Q: What is the target, and where does the binder sit on it?

A: It is a trigger factor C-terminal domain-containing protein from the Patescibacteria group, possibly just one domain of it. The binder, a nanobody, sits on a mostly helical surface that mixes hydrophobic and charged side chains. All structures and outcomes here are computed predictions rather than measurements.

Q: The target sequence is: MDQTQLQQNIVKELGLEELNEGTQKEILAKMTESVLKRITVNVLEKLSEPDLNEFEKMQQAGNAEAVDNFLKSKIENYEQVVQDTIIQFKEEMKDTIQTLKKDLV

The starting nanobody is: QVQLQESGGGLVQPGGSLRLSCAASGRISLLSAVSWFRQAPGKEREFVAVATGNLLFIFYADSVQGRFTVSRDDAKNTVYLQMNSLKPEDTAVYYCAITRPLGGGGVYTYWGQGTQVTVSA

Here is the predicted structure of the unmutated complex.
Amino acid sequence: MDQTQLQQNIVKELGLEELNEGTQKEILAKMTESVLKRITVNVLEKLSEPDLNEFEKMQQAGNAEAVDNFLKSKIENYEQVVQDTIIQFKEEMKDTIQTLKKDLV
Amino acid sequence: QVQLQESGGGLVQPGGSLRLSCAASGRISLLSAVSWFRQAPGKEREFVAVATGNLLFIFYADSVQGRFTVSRDDAKNTVYLQMNSLKPEDTAVYYCAITRPLGGGGVYTYWGQGTQVTVSA
């Protein structure tokens, strides 16, 4: 699956187009929150304990640029971890929605 | 105290194009999502688009799919909404929002002040 297909028509890909627009938006908002949390967990799992402590200090200070640069410097394939997490999350959501649609029919 | 500043709104004829900018007071992390919403007079705020990380997970509302595109310029800490083939029904105040995870397991969303887009003949 090419990158363009992964980024396009996700409402159709997940089978959400038949829901009313308000329900679609609510589901998409929850999915966005969930994917961000999963990215964070997977990224932080790559850090040593001293690096995790440093991350927490930077996050408390509100220095978003320092946080992103720090993660990139400490995690060899930081951007790939984010990418793989998103791809896996999409596949899991697709399976979940297919199951829910089967139960509703 | 994070600030978001939208710009690029204006008056345009049907079929025209505009590019909105959402500038953040700091780097937009790969751990964040950027969203665009809009609110027309007398209507509730509606979702337009959301993009995560480096644009690997993007959703568009059906009403804008194929006409609007989100993009990102990391050097400027700016996210863009390119709006093509504009229609009168796209007239609204457009808001950007950034959602980031919190250390306690929740998320936080901060909103811009909005920029007016008017599409009229």

With residues numbered sequentially along each chain, what does the binder mutation T52Y in CDR2 do?

A: It is predicted to be neutral, so the parent, meaning the best design so far, is unchanged. Thr52 only grazes target Thr32, Val35, Leu36 and Ile86. Tyrosine packs against all but Leu36 and hydrogen-bonds to Thr32. However, the pose shifts and binder Arg27 stops packing against target Asp68, which may offset the gains.

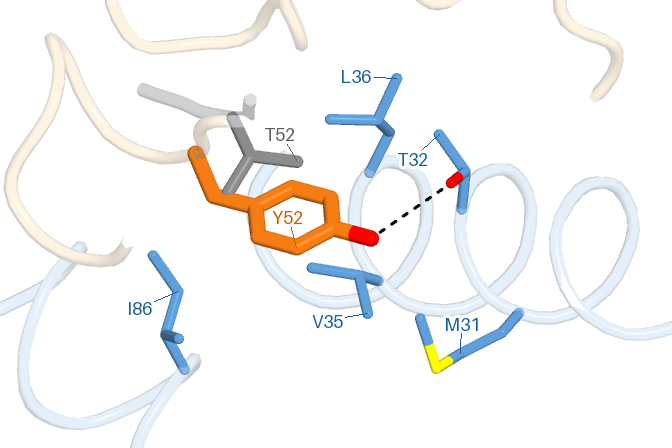
T52Y is shown with the old side chain in gray, the new one in orange, and target residues including Thr32, Val35 and Ile86 in blue. Here and below, any dashes link polar atoms that lie close in one sampled model; the discussion ignores those that don't recur across predictions.

Q: What about L56A, also in CDR2?

A: Computed binding goes down. Leu56 lies against target Gln83 and Ile86, with a backbone hydrogen bond to Lys90. The mutant cannot be placed reliably, but alanine is probably too short to supply that packing.

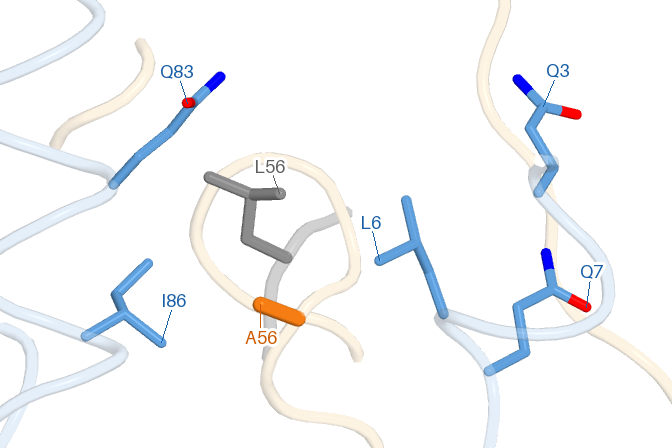
L56A is shown with target Gln7, Gln83 and Ile86.

Q: How does L30F in CDR1 fare?

A: It scores below the parent. Leu30 nestles against target Tyr78, Glu79 and Val82 while its backbone bonds to Asp68. No dependable pose emerges with phenylalanine, whose larger, rigid ring may fit this spot poorly.

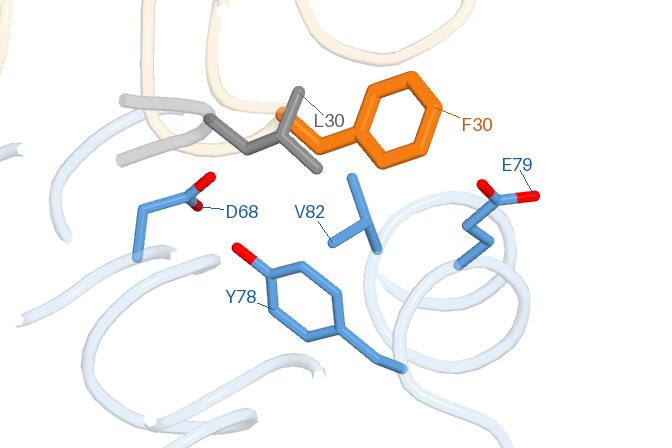
L30F is shown with target Asp68, Tyr78, Glu79 and Val82.

Q: And L56K?

A: The calculation disfavors it and leaves its placement uncertain. Lysine has the length that alanine lacks, but is unbranched and charged. Together, the two mutants suggest that the patch around target Ile86 prefers hydrophobic bulk.

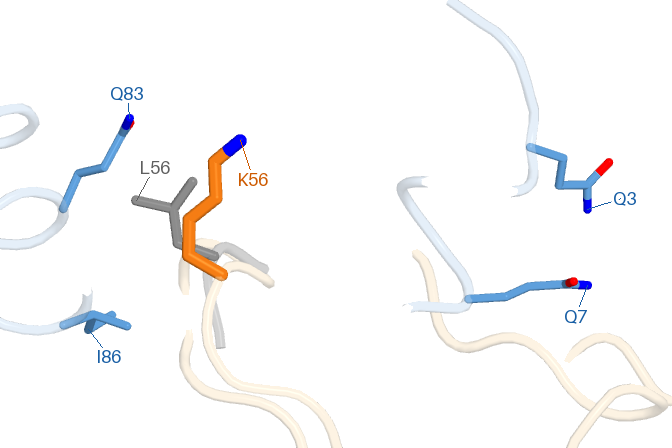
L56K is shown with target Gln7, Gln83 and Ile86.

Q: What happens with G105I in CDR3?

A: Computed binding holds level, and the parent stays. Either residue makes a backbone hydrogen bond to target Lys37, and the added side chain finds no partner. New contacts elsewhere, from binder Gln1 to target Gly62 and binder Gln65 to target Asn9, bring no net benefit.

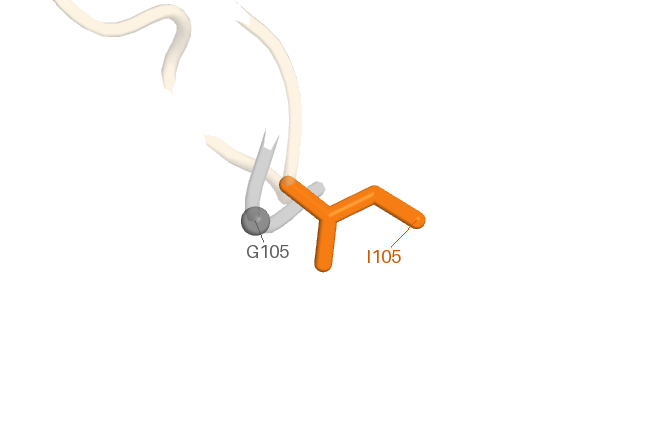
G105I is shown with no target residue near enough to draw.

Q: What does F57L do in CDR2?

A: It scores about the same and is not kept. Phe57 rests on target Met31, whereas leucine meets Ile10 and Lys90. Binder Leu56 also loses its backbone bond to target Lys90, so this looks like an even trade of contacts.

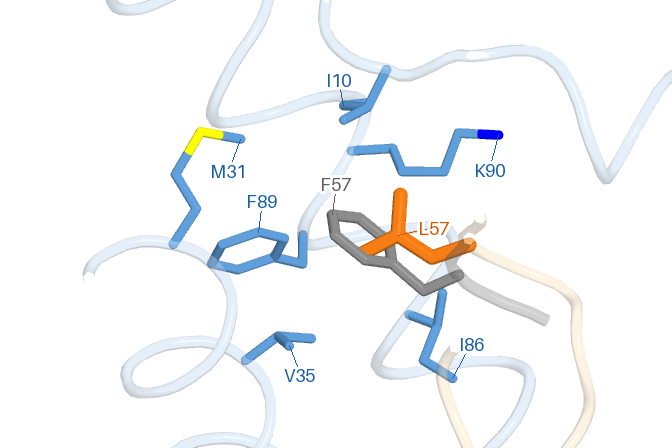
F57L is shown with target Ile10, Met31 and Lys90.

Q: And L102G in CDR3?

A: The prediction is neutral, leaving the parent in place. Leucine and glycine alike only brush target Gln59, so this side chain seems to contribute little.

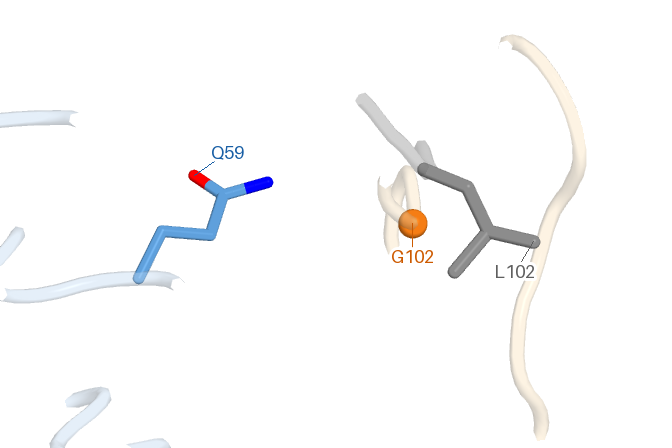
L102G is shown with target Gln59.

Q: How about T52P?

A: This mutant is a poorer predicted binder. It has no trustworthy pose to compare with threonine's light contacts. Proline restricts the backbone and removes an amide hydrogen, which could distort CDR2.

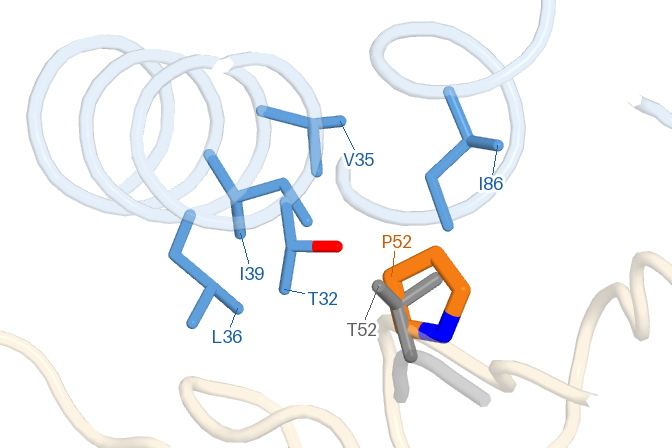
T52P is shown with target Thr32, Val35, Leu36 and Ile86.

Q: What comes of L31R in CDR1?

A: Computed binding falls sharply. Leu31 sits against target Ile39 and Leu71, both hydrophobic. The mutant's position is unresolved, but burying a long, charged side chain there would probably be costly.

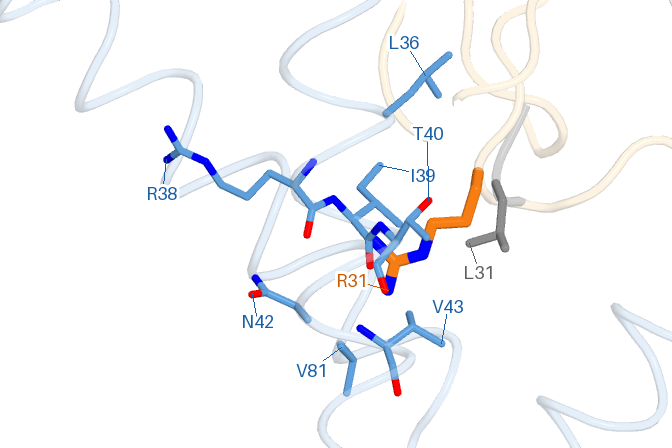
L31R is laid onto the parent's pose, with target Leu36, Ile39 and Val43.

Q: And the opposite charge, L31E?

A: It is strongly disfavored too, again without a reliable pose. Since both charges fare badly, the likely cause is the loss of nonpolar packing against target Ile39 and Leu71.

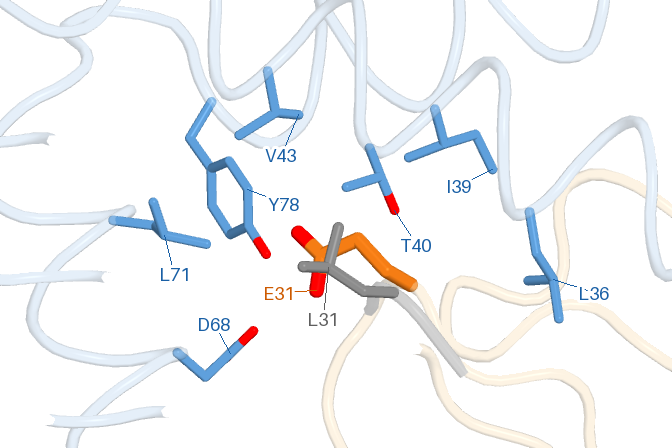
L31E is laid onto the parent's pose, with target Ile39, Asp68 and Leu71.

Q: What does F57W do?

A: It scores far above the parent and becomes the new parent. Where phenylalanine leans on target Met31, tryptophan also reaches Ile10, Leu14, Thr32, Val35, Phe89 and Lys90, and hydrogen-bonds to Thr32. The indole appears to fill a largely hydrophobic hollow more fully than phenylalanine or leucine, and offers a ring NH that both lack. Elsewhere, binder Leu31 gains packing with target Val43 and Phe55, and binder Tyr60 with target Asn9.

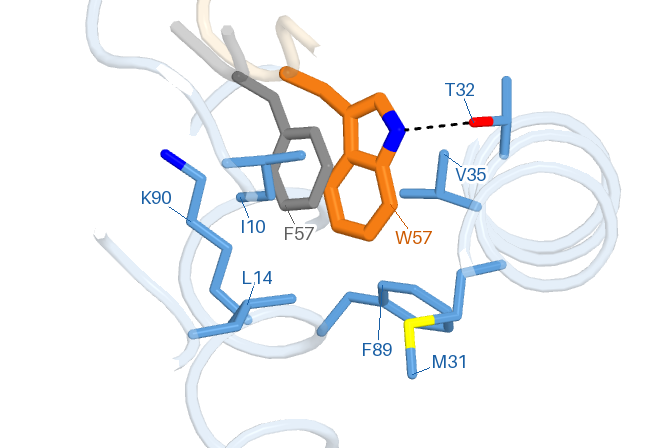
F57W is shown with target Ile10, Met31, Thr32, Val35 and Phe89.

Q: How does L55G in CDR2 compare with that parent?

A: It is predicted to be deleterious. Leu55 touches target Gln7, while glycine keeps no lasting contact, and the newly gained contacts with target Val43 and Asn9 disappear. Lost packing and a more flexible loop may both contribute.

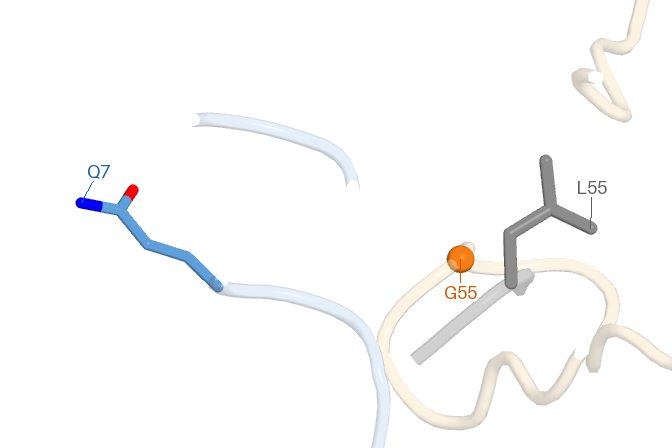
L55G is shown with target Gln7.

Q: What about G103P in CDR3?

A: Computed binding goes up, and the mutation is carried forward with F57W. Gly103 has no stable partner, whereas proline packs against target Glu56. Its ring may also steady the loop, and together these seem to outweigh a lost hydrogen bond from binder Arg100 to target Gln59.

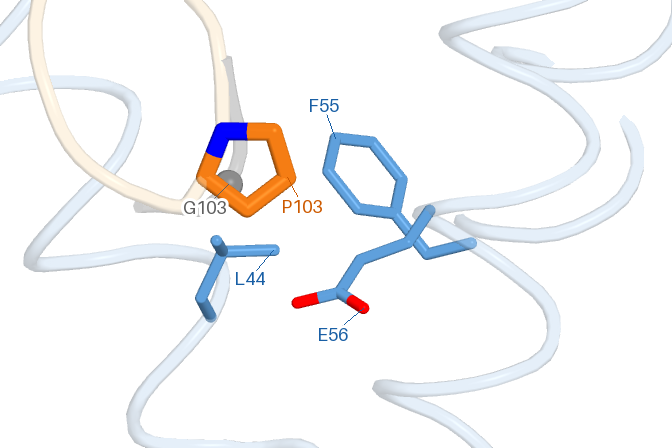
G103P is shown with target Leu44, Phe55 and Glu56.

Q: What is the effect of T52I?

A: The mutant scores far below the parent. Thr52 now packs against target Ile86, and isoleucine exchanges that for Thr32 and Leu36. Binder Leu31 and Phe47 lose their contacts with target Phe55 and Lys25, respectively. Size alone is a weak explanation, since tyrosine is tolerated in the starting design, but this parent may have less room to adjust.

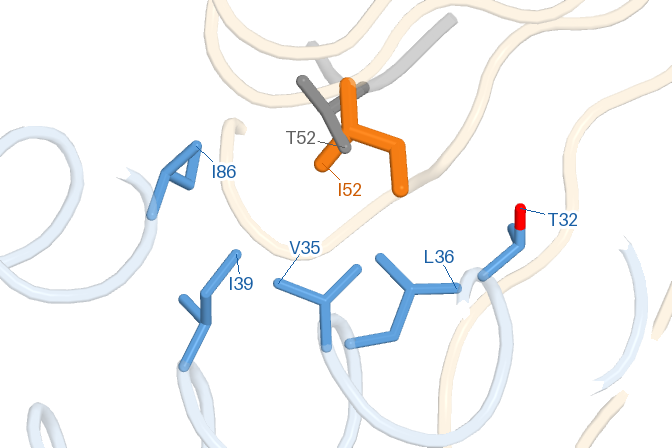
T52I is shown with target Thr32, Leu36 and Ile86.

Q: And L55G, now with Pro103 present?

A: It is heavily disfavored. Leu55 only skims target Gln7 here and glycine has no steady partner, so local contacts do not explain so large a drop. Loop flexibility is again a possibility. Farther off, binder Arg27 moves its salt bridge from target Glu65 to Asp68, approaching the like charge of target Lys72.

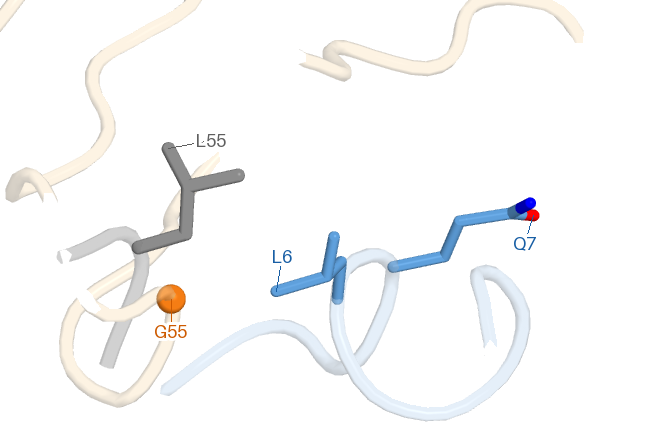
L55G is shown with target Leu6 and Gln7.

Q: How does N54R in CDR2 do?

A: It is a much poorer predicted binder. Asn54 lightly contacts target Val82, Gln83 and Ile86, while arginine forms a salt bridge with Glu79. Meanwhile, binder Thr52 comes off target Ile86, binder Thr99 comes off target Leu36, and binder Arg27 again switches partners. The new bridge apparently fails to repay that rearrangement.

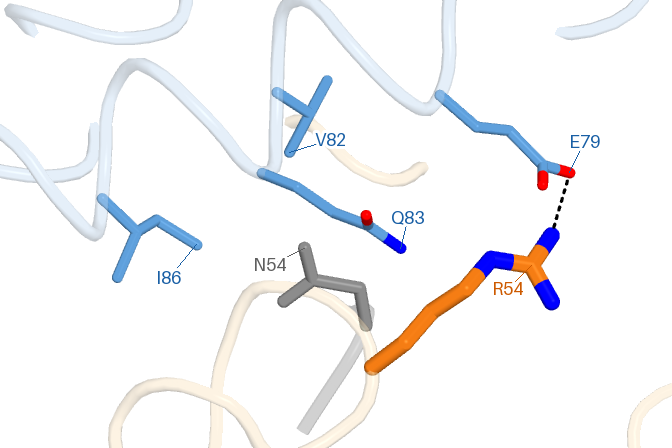
N54R is shown with target Glu79, Val82, Gln83 and Ile86.

Q: What about S32R in CDR1?

A: Computed binding drops. Binder Ser32 is in marginal contact with target Leu36, whereas arginine hydrogen-bonds to target Gln59 and rests on Ala64. Binder Pro101 loses its own backbone bond to that glutamine, so arginine may be displacing a useful interaction.

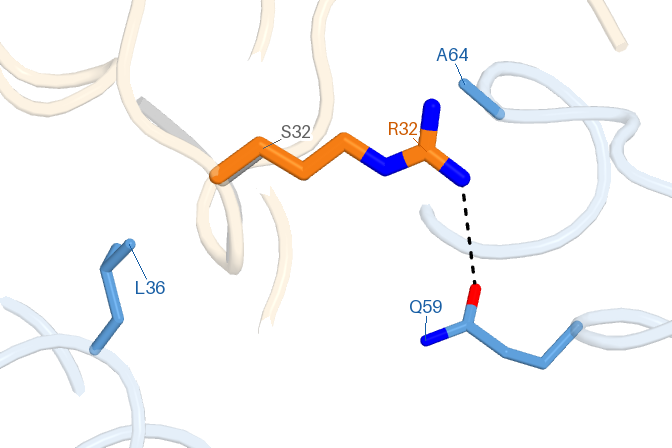
S32R is shown with target Leu36, Gln59 and Ala64.

Q: And N54E?

A: It scores below the parent. Glutamate gains a hydrogen bond to target Gln83, but the binder loses Leu31's packing with target Phe55, Phe47's with target Lys25, and Arg27's bridge to target Glu65. With both charges disfavored, the shorter, neutral asparagine may simply disturb the interface less.

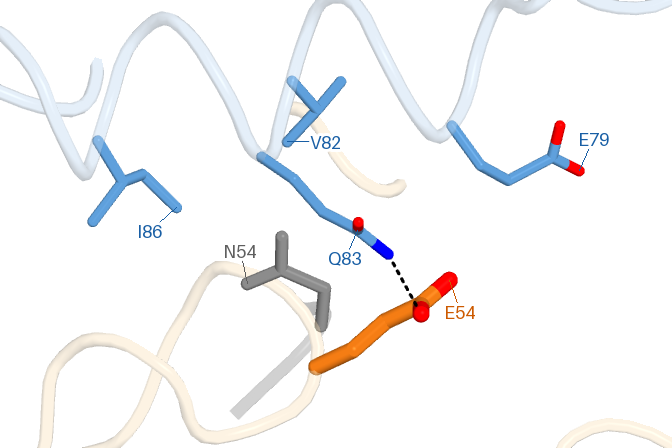
N54E is shown with target Glu79, Val82, Gln83 and Ile86.

Q: What does the reversion W57F do?

A: It is predicted to be strongly deleterious, so Trp57 stays. Phenylalanine still meets target Ile10, Met31, Thr32 and Phe89, but loses Val35, Lys90 and the hydrogen bond to Thr32. This supports a role for the indole, though it does not separate size from hydrogen bonding.

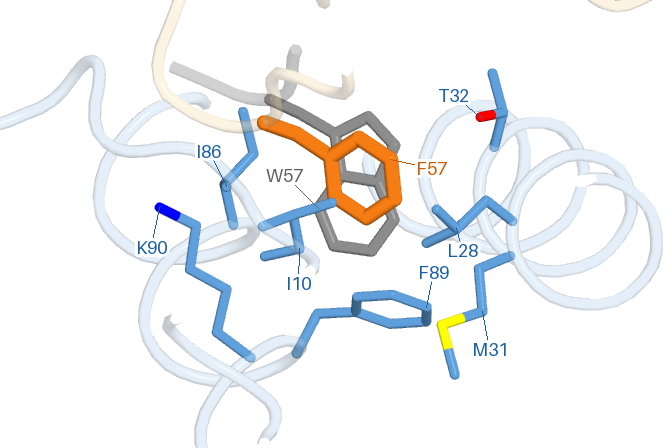
W57F is shown with target Ile10, Met31, Thr32, Phe89 and Lys90.

Q: Which design comes out best overall?

A: The one carrying F57W and G103P. It is a far better predicted binder than the start, with moderate confidence in its modelled interface.

Its sequence is: QVQLQESGGGLVQPGGSLRLSCAASGRISLLSAVSWFRQAPGKEREFVAVATGNLLWIFYADSVQGRFTVSRDDAKNTVYLQMNSLKPEDTAVYYCAITRPLPGGGVYTYWGQGTQVTVSA

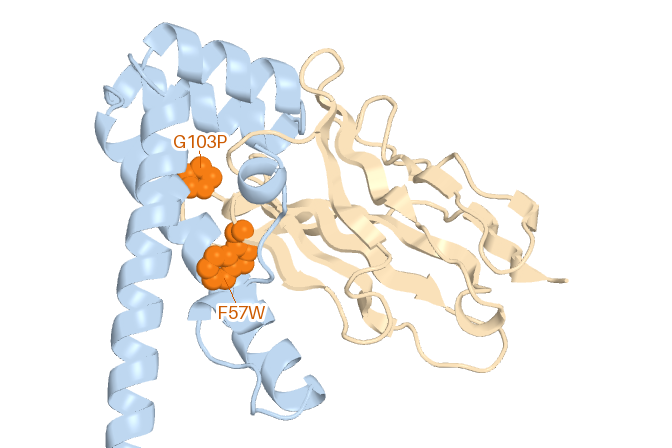
The final complex is shown with the target in pale blue, the binder in pale orange, and the side chains that differ from the start as orange spheres.

Q: What does this target want from a binder?

A: Above all, the predictions favor tryptophan at binder position 57, packed among target Ile10, Met31, Val35 and Phe89 and hydrogen-bonded to Thr32. They favor leucines at binder positions 30, 31 and 56, facing target Tyr78, Leu71 and Ile86, respectively, and proline at 103 against target Glu56. In CDR2 they also favor keeping Thr52, Asn54 and Leu55, despite their modest contacts, while CDR3 positions 102 and 105 tolerate the mutations tried.

They disfavor charge at binder positions 31, 54 and 56, arginine at 32, phenylalanine at 30, proline or isoleucine at 52, and trimming the leucine at 55 or 56. An added salt bridge or hydrogen bond brings no predicted gain in the mutants where it comes at the expense of established packing.